Binding a helix and its neighbouring loops with a nanobody

A surface that mixes charged and nonpolar groups poses an awkward chemical problem: a binder must cover the hydrocarbon without stripping water from charges it cannot pair. The site on this target, a (2Fe-2S) ferredoxin domain-containing protein from Nitrobacteraceae, was such a surface, with alanine and valine set among polar helical residues beside basic loops. None of the binders was made or tested, and all structures and outcomes were computed.

Target sequence: MPAPHPPRADRPYMTIMPPQSSPTIARPKRPPPVLICGKCLSRIDDGKKLKQALKAELKQRAVADGGKRAKLVTTGCLGICPKRAVVTASAATLGRGEYVLMEDRKDVADAMAALMPEEEA

Starting nanobody: DVQLVESGGGSVQAGGSLRLSCAASGKDFKELIFGWFRQAPGKEREGVAAGSSYSPRPYYADSVKGRFTVSLDNAENTVYLQMNSLKPEDTALYYCAAVPAYDDDDDDDYSNYYWGQGTQVTVSS

Co-folded model of the target and the binder:
Amino acid sequence: MPAPHPPRADRPYMTIMPPQSSPTIARPKRPPPVLICGKCLSRIDDGKKLKQALKAELKQRAVADGGKRAKLVTTGCLGICPKRAVVTASAATLGRGEYVLMEDRKDVADAMAALMPEEEA
Amino acid sequence: DVQLVESGGGSVQAGGSLRLSCAASGKDFKELIFGWFRQAPGKEREGVAAGSSYSPRPYYADSVKGRFTVSLDNAENTVYLQMNSLKPEDTALYYCAAVPAYDDDDDDDYSNYYWGQGTQVTVSS
Repeated sequence: MPAPHPPRADRPYMTIMPPQSSPTIARPKRPPPVLICGKCLSRIDDGKKLKQALKAELKQRAVADGGKRAKLVTTGCLGICPKRAVVTASAATLGRGEYVLMEDRKDVADAMAALMPEEEA
Repeated sequence: DVQLVESGGGSVQAGGSLRLSCAASGKDFKELIFGWFRQAPGKEREGVAAGSSYSPRPYYADSVKGRFTVSLDNAENTVYLQMNSLKPEDTALYYCAAVPAYDDDDDDDYSNYYWGQGTQVTVSS
């Protein structure tokens, strides 16, 4: 009869016990990677130039900050198969369950704003 | 090989303005990303601003946003930094830098940067 808290199902639950051991954790200063679907790139005209433009934009952001560029990592299928767009993602967008689609190089600036939003208080 | 020559530094009172110029040669201007960096005595070199001739979106360090503007002149192969509302904290040696927008290596330490000699900016209170 003790009422549990109404909360969600348990926090990813360590119901059972403390962890047997902790993994080694790395905390690099480089921003988390940006993901880009390789299959999408191969499907569109000028996919190589689109990838280059996104990488250059990531570099341009990093130059202004004097920091390291986020790696642009080519992945396999991300589960979204647009005919004429390239699927991208970042830590920020994946945290929201969102993906950013680009059709060509003119989309890169808007995609960057979504993939790596400016810090907000 | 890229050569960068800065000019336009000098002394100014707080609240004043200066415009720095960086003349670039040696590679296609449209294939480079340009950055402005600064280093005050006893401090690490820091990024200030970045831009390129083919991207309309420059980026700025938080400390200079709204006060500094990067612009590029493709015909003169020159990058500018317009510095308004200058503060004593802006006193530093300012460097122009360039890096290829497309490199074959996904280098994560910017080892292929080209640097100018620097131009001194001094802002007195």

Numbering is sequential along each chain and follows no antibody scheme. Each variant was built on the best design so far, called the baseline.

The binder with G51L and Y59F was predicted to bind less avidly than the starting design. In CDR2, Tyr59 had hydrogen-bonded to target Glu57. Phenylalanine, lacking the hydroxyl, lost that bond and lay against target Gln60, Arg61 and Ala64. Binder position 51 only grazed target Gln60 before and after. The missing bond may have mattered, but the edits could not be separated, and neither was kept.

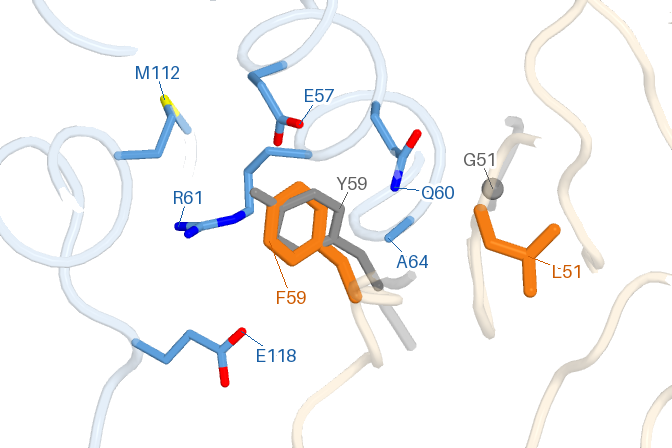
Y59F and G51L near target Glu57, Gln60 and Arg61, with old side chains gray, new ones orange and target residues blue. The close-ups each come from a single predicted structure, whose polar contacts are dashed; only those that persist from model to model count as bonds in the text.

Next came D108T, which tended to leave predicted binding alone. Asp108 in CDR3 had formed a salt bridge with target Arg30, whereas threonine merely brushed target Arg69. Binder Asp109 took over the bridge and Asp107 paired with target Lys71, suggesting that neighbouring carboxylates could compensate. The baseline stood.

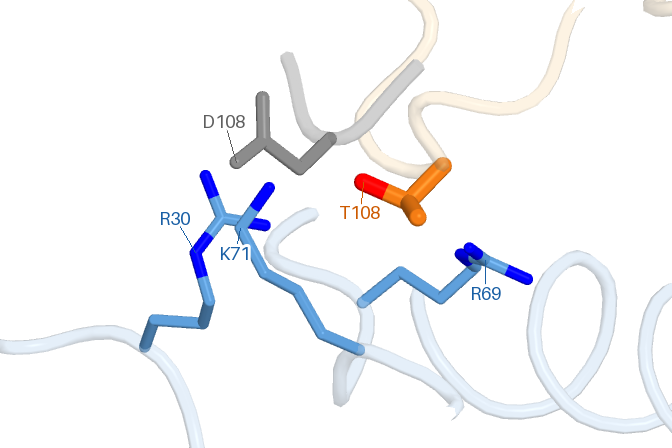
D108T near target Arg30, Arg69 and Lys71, with the old binder laid onto the new pose.

The Y59H and D106S variant bound about as well in the model. His59 exchanged the hydrogen bond to target Glu57 for one to Arg61. In CDR3, Ser106 lost the backbone hydrogen bond to target Lys71, while binder Asp105 gained a salt bridge with target Lys55. Gains perhaps offset losses, and neither edit was retained.

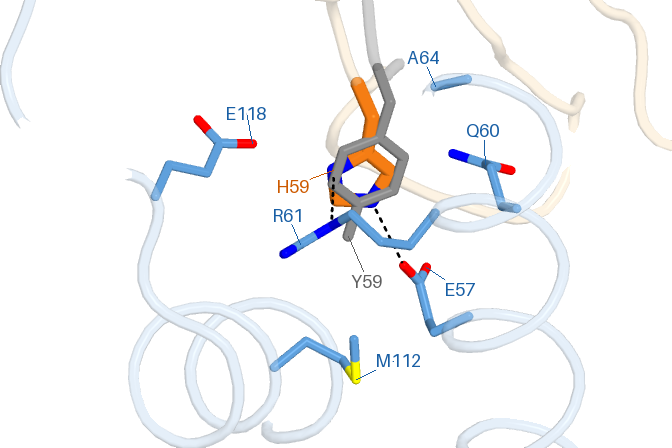
Y59H beside target Glu57, Gln60 and Arg61.

Introduced into the baseline, D108L produced a gain in predicted binding. The pose shifted, and in place of the bridge to target Arg30, leucine nestled against target Lys59, Ala62 and Val63, with a hydrogen bond between its backbone and that of target Gly67. Leucine probably buried nonpolar surface that the shorter threonine had missed. Although binder Tyr59 lost its bond to target Glu57, this became the baseline.

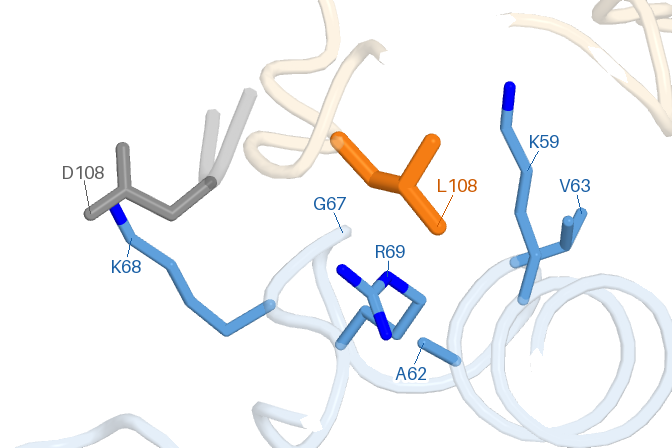
D108L among target Lys59, Ala62, Val63 and Gly67, with the old binder laid onto the new pose.

Together, Y54D, S55A and D103F seemed to leave computed affinity lower. In CDR2, Asp54 gave up tyrosine's packing and hydrogen bond at target Ala56, and Ala55 touched target Glu57 without serine's hydrogen bond. In CDR3, Phe103 replaced a salt bridge to target Lys59 with a backbone hydrogen bond. Any of these losses could have contributed, and the edits were discarded.

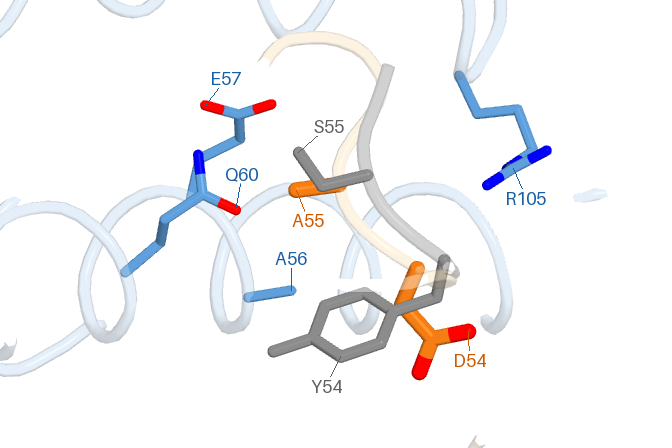
Y54D and S55A near target Ala56 and Glu57, with the old binder laid onto the new pose.

When G35R, Y59R and Y113F were tried, modelled binding held steady. Arg35 in CDR1 reached the backbone of target Val63 and Ala64, hydrogen-bonding where glycine had scarcely touched. Phe113 in CDR3 stayed against target Val63 but lost tyrosine's hydrogen bond. Tyr59 had rested only on target Ala64 in this baseline, and its replacement paired with target Asp65 and Glu118 while approaching the like-charged Arg61. These effects may have cancelled, and the baseline remained.

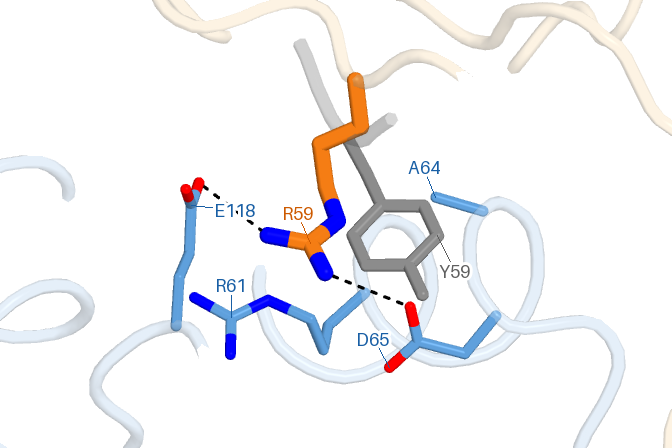
Y59R among target Arg61, Ala64, Asp65 and Glu118.

The binder with P58S, D105N and Y110L was expected to bind more avidly than the baseline. Position 58 in CDR2 and position 105 in CDR3 remained marginal to the interface, and Leu110 in CDR3 made less contact with target Gly66 than tyrosine had. These local contacts did not explain the gain. Elsewhere, binder Phe37 moved from target Ala64 to Gly66, and binder Ala50 regained target Gln60 and Ala64. All three edits were carried forward.

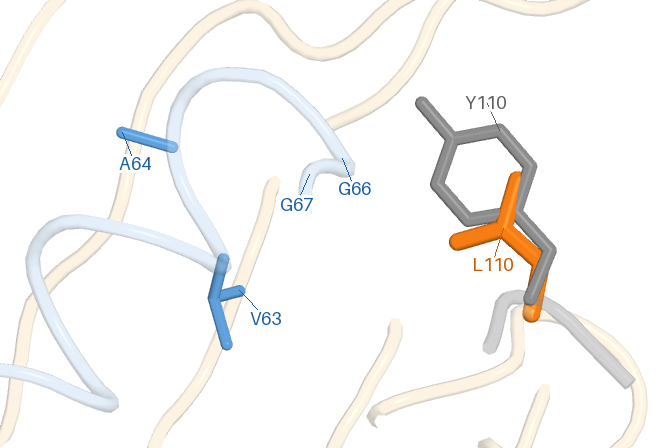
Y110L near target Val63, Ala64, Gly66 and Gly67.

Next was Y59R alone, which greatly worsened predicted binding. By now Tyr59 again hydrogen-bonded to target Glu57 and lay along Gln60, Arg61 and Met112. Arginine abandoned most of this seat, pairing with target Glu118 close to the positive Arg61. The same edit may have been tolerated earlier because tyrosine then had less to lose, or because the accompanying edits compensated. Tyrosine stayed.

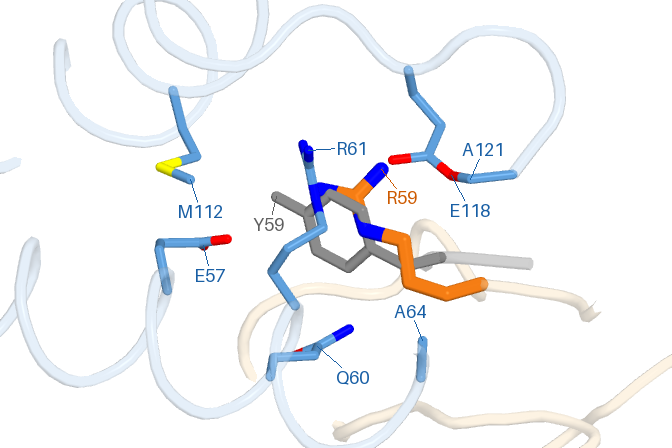
Y59R near target Glu57, Arg61, Met112 and Glu118.

The S52F and Y54G variant bound better in the model. In CDR2, Ser52 had hydrogen-bonded to target Gln60, whereas phenylalanine covered both Gln60 and Ala56. Gly54 relinquished tyrosine's contact with that alanine, and binder Ala50 gained a backbone hydrogen bond to target Gln60. The new ring plausibly covered the helix better than the old one, though neither edit was examined alone. Both entered the baseline.

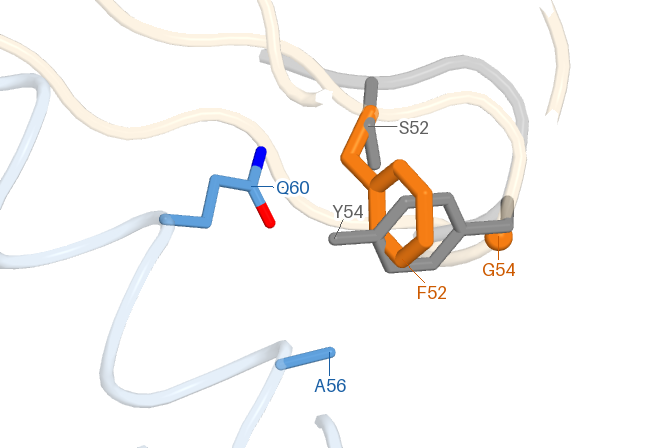
S52F and Y54G beside target Ala56 and Gln60.

Introduced into this baseline, F34P and F52W produced a large loss in predicted binding. Trp52 kept contact with target Ala56 but not Gln60. Position 34 in CDR1 hardly met target Val63 in either form, yet binder Asp106 lost its bonds to target Arg30 and paired with Lys55. Proline may have distorted the nanobody's backbone, or tryptophan may have been too bulky. Both were dropped.

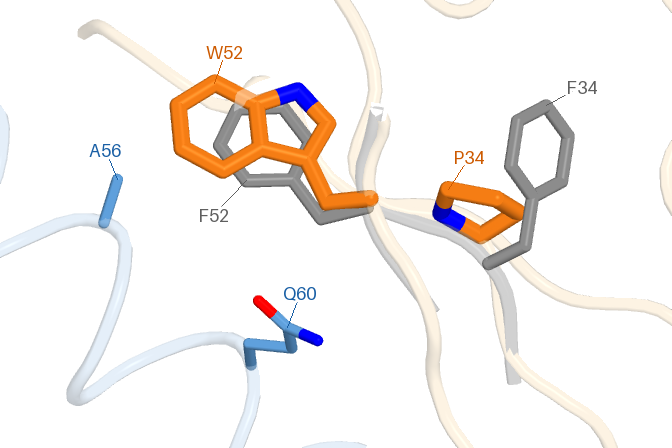
F52W and F34P with target Ala56 and Gln60.

The edits I33L, D106N and D107N appeared to leave computed affinity far lower. Leu33 in CDR1 preserved isoleucine's contacts with target Lys59, Gln60 and Val63. In CDR3, however, Asp106 had been bridging to target Arg30, Arg69 and Lys71, and Asp107 to target Arg30 and Lys68. Neutral Asn106 held only target Arg69, and Asn107 had no lasting partner. Lost charge pairing was the likeliest cause; when serine was tolerated at 106 earlier, that aspartate had no salt bridges to lose. The baseline was unchanged.

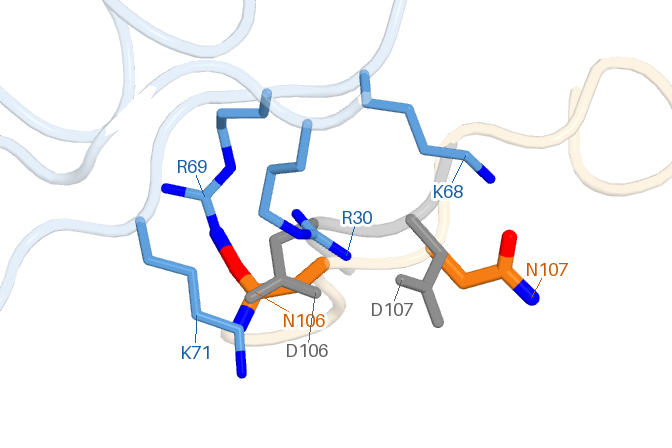
D106N and D107N near target Arg30, Lys68, Arg69 and Lys71.

When P56H was tried, binding held steady according to the model. Like proline, this CDR2 histidine leaned on target Ala109, and it added a hydrogen bond to target Asp110. That bond perhaps only repaid the cost of displacing water. Proline was retained.

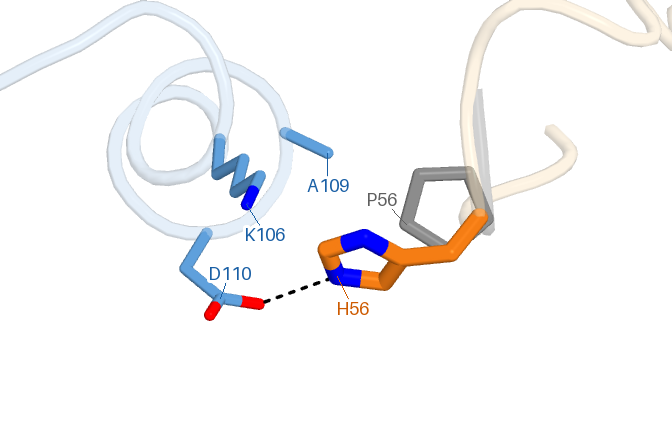
P56H beside target Ala109 and Asp110.

The binder with G35P was predicted to bind less avidly than the baseline. Proline pressed against target Val63, which glycine had only skimmed, but binder Ile33 lost that same valine, Phe37 lost target Gly66, and Ala50 no longer packed against target Gln60. Despite new polar contacts elsewhere, the edit was rejected. Since flexible arginine had been tolerated here alongside other edits, proline's rigidity and missing backbone NH were likelier faults than its size.

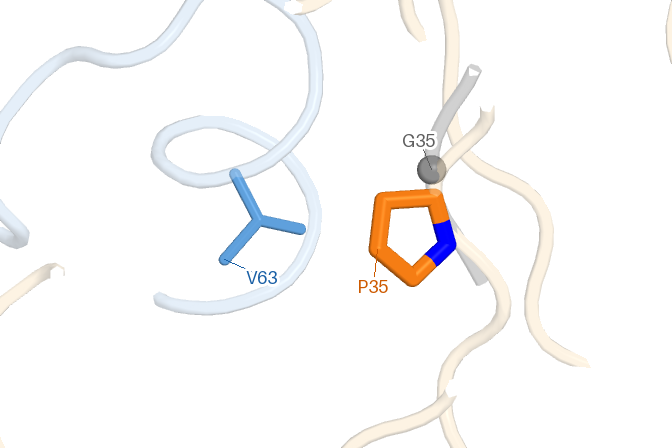
G35P beside target Val63.

Then came A50S, Y59H and L108P, which sharply worsened predicted binding. Ser50 in CDR2 kept alanine's packing and hydrogen-bonded to the backbone of target Gln60. His59 lost target Glu57 and Met112 while bonding to Glu118. Leu108 had lain against target Lys59 and Arg69, but proline made only glancing contacts. Histidine's earlier tolerance cast suspicion on the proline, although the baseline had since changed. None was kept.

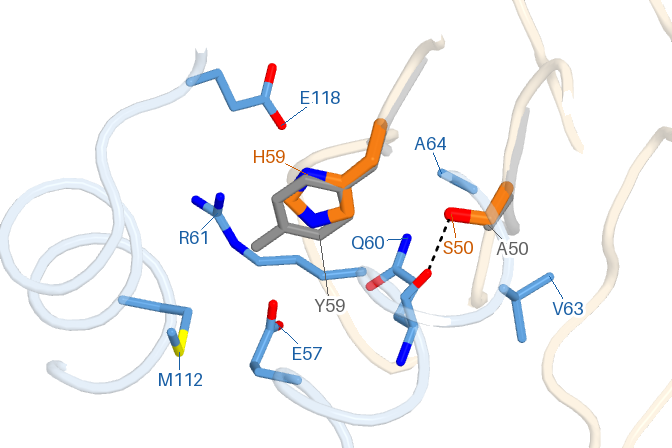
Y59H and A50S near target Glu57, Gln60, Met112 and Glu118.

The F52R and L108D variant bound worse in the model. Arg52 paired with target Glu57 and hydrogen-bonded to Gln60, but no longer covered Ala56. Asp108 bridged to target Arg30 and Arg69 while giving up leucine's contact with Lys59. The new ion pairs apparently did not repay the lost nonpolar packing, though the share of each edit was unknown. The baseline stood.

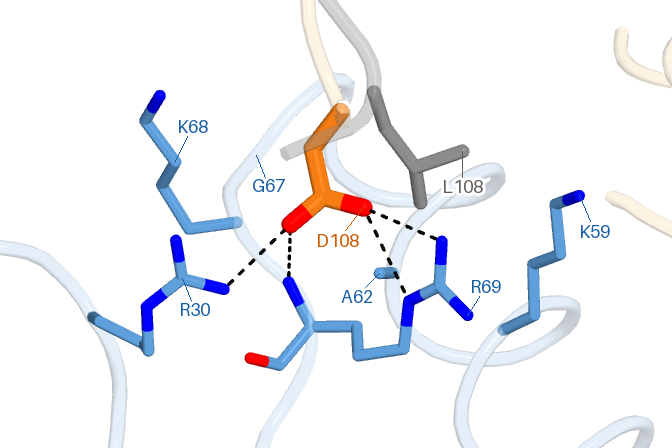
L108D among target Arg30, Lys59, Lys68 and Arg69.

The best design overall carried S52F, Y54G, P58S, D105N, D108L and Y110L. It was predicted to bind far better than the start, through a confidently modelled interface.

Final nanobody: DVQLVESGGGSVQAGGSLRLSCAASGKDFKELIFGWFRQAPGKEREGVAAGFSGSPRSYYADSVKGRFTVSLDNAENTVYLQMNSLKPEDTALYYCAAVPAYDDNDDLDLSNYYWGQGTQVTVSS

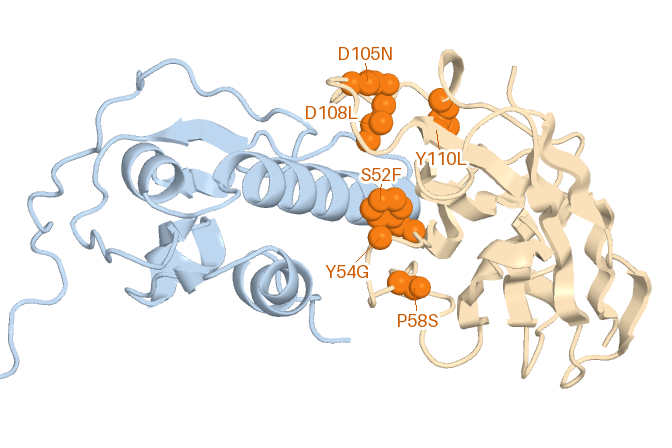
The whole final complex, with the target pale blue, the binder pale orange and side chains that differ from the start as orange spheres.

For this target, the predictions favored nonpolar cover along the helix and negative charge beside the basic loops. Binder Ile33, Ala50 and Tyr113 surrounded target Val63. Leucine was preferred at binder position 108, against target Lys59, and phenylalanine at 52, accompanied by Gly54, over target Ala56 and Gln60. Tyrosine suited position 59, offering a ring for packing and a hydroxyl that joined binder Ser55 in bonding to target Glu57. Binder Asp103 paired with target Lys59, while Asp106 and Asp107 met the target's cluster of Arg30, Lys68, Arg69 and Lys71. The predictions disfavored proline at binder position 35 and arginine in place of a well-seated Tyr59. Less certainly, since these edits came in groups, they also argued against proline at 34 or 108, tryptophan at 52, charges replacing Phe52 and Leu108, and neutralizing Asp106 and Asp107.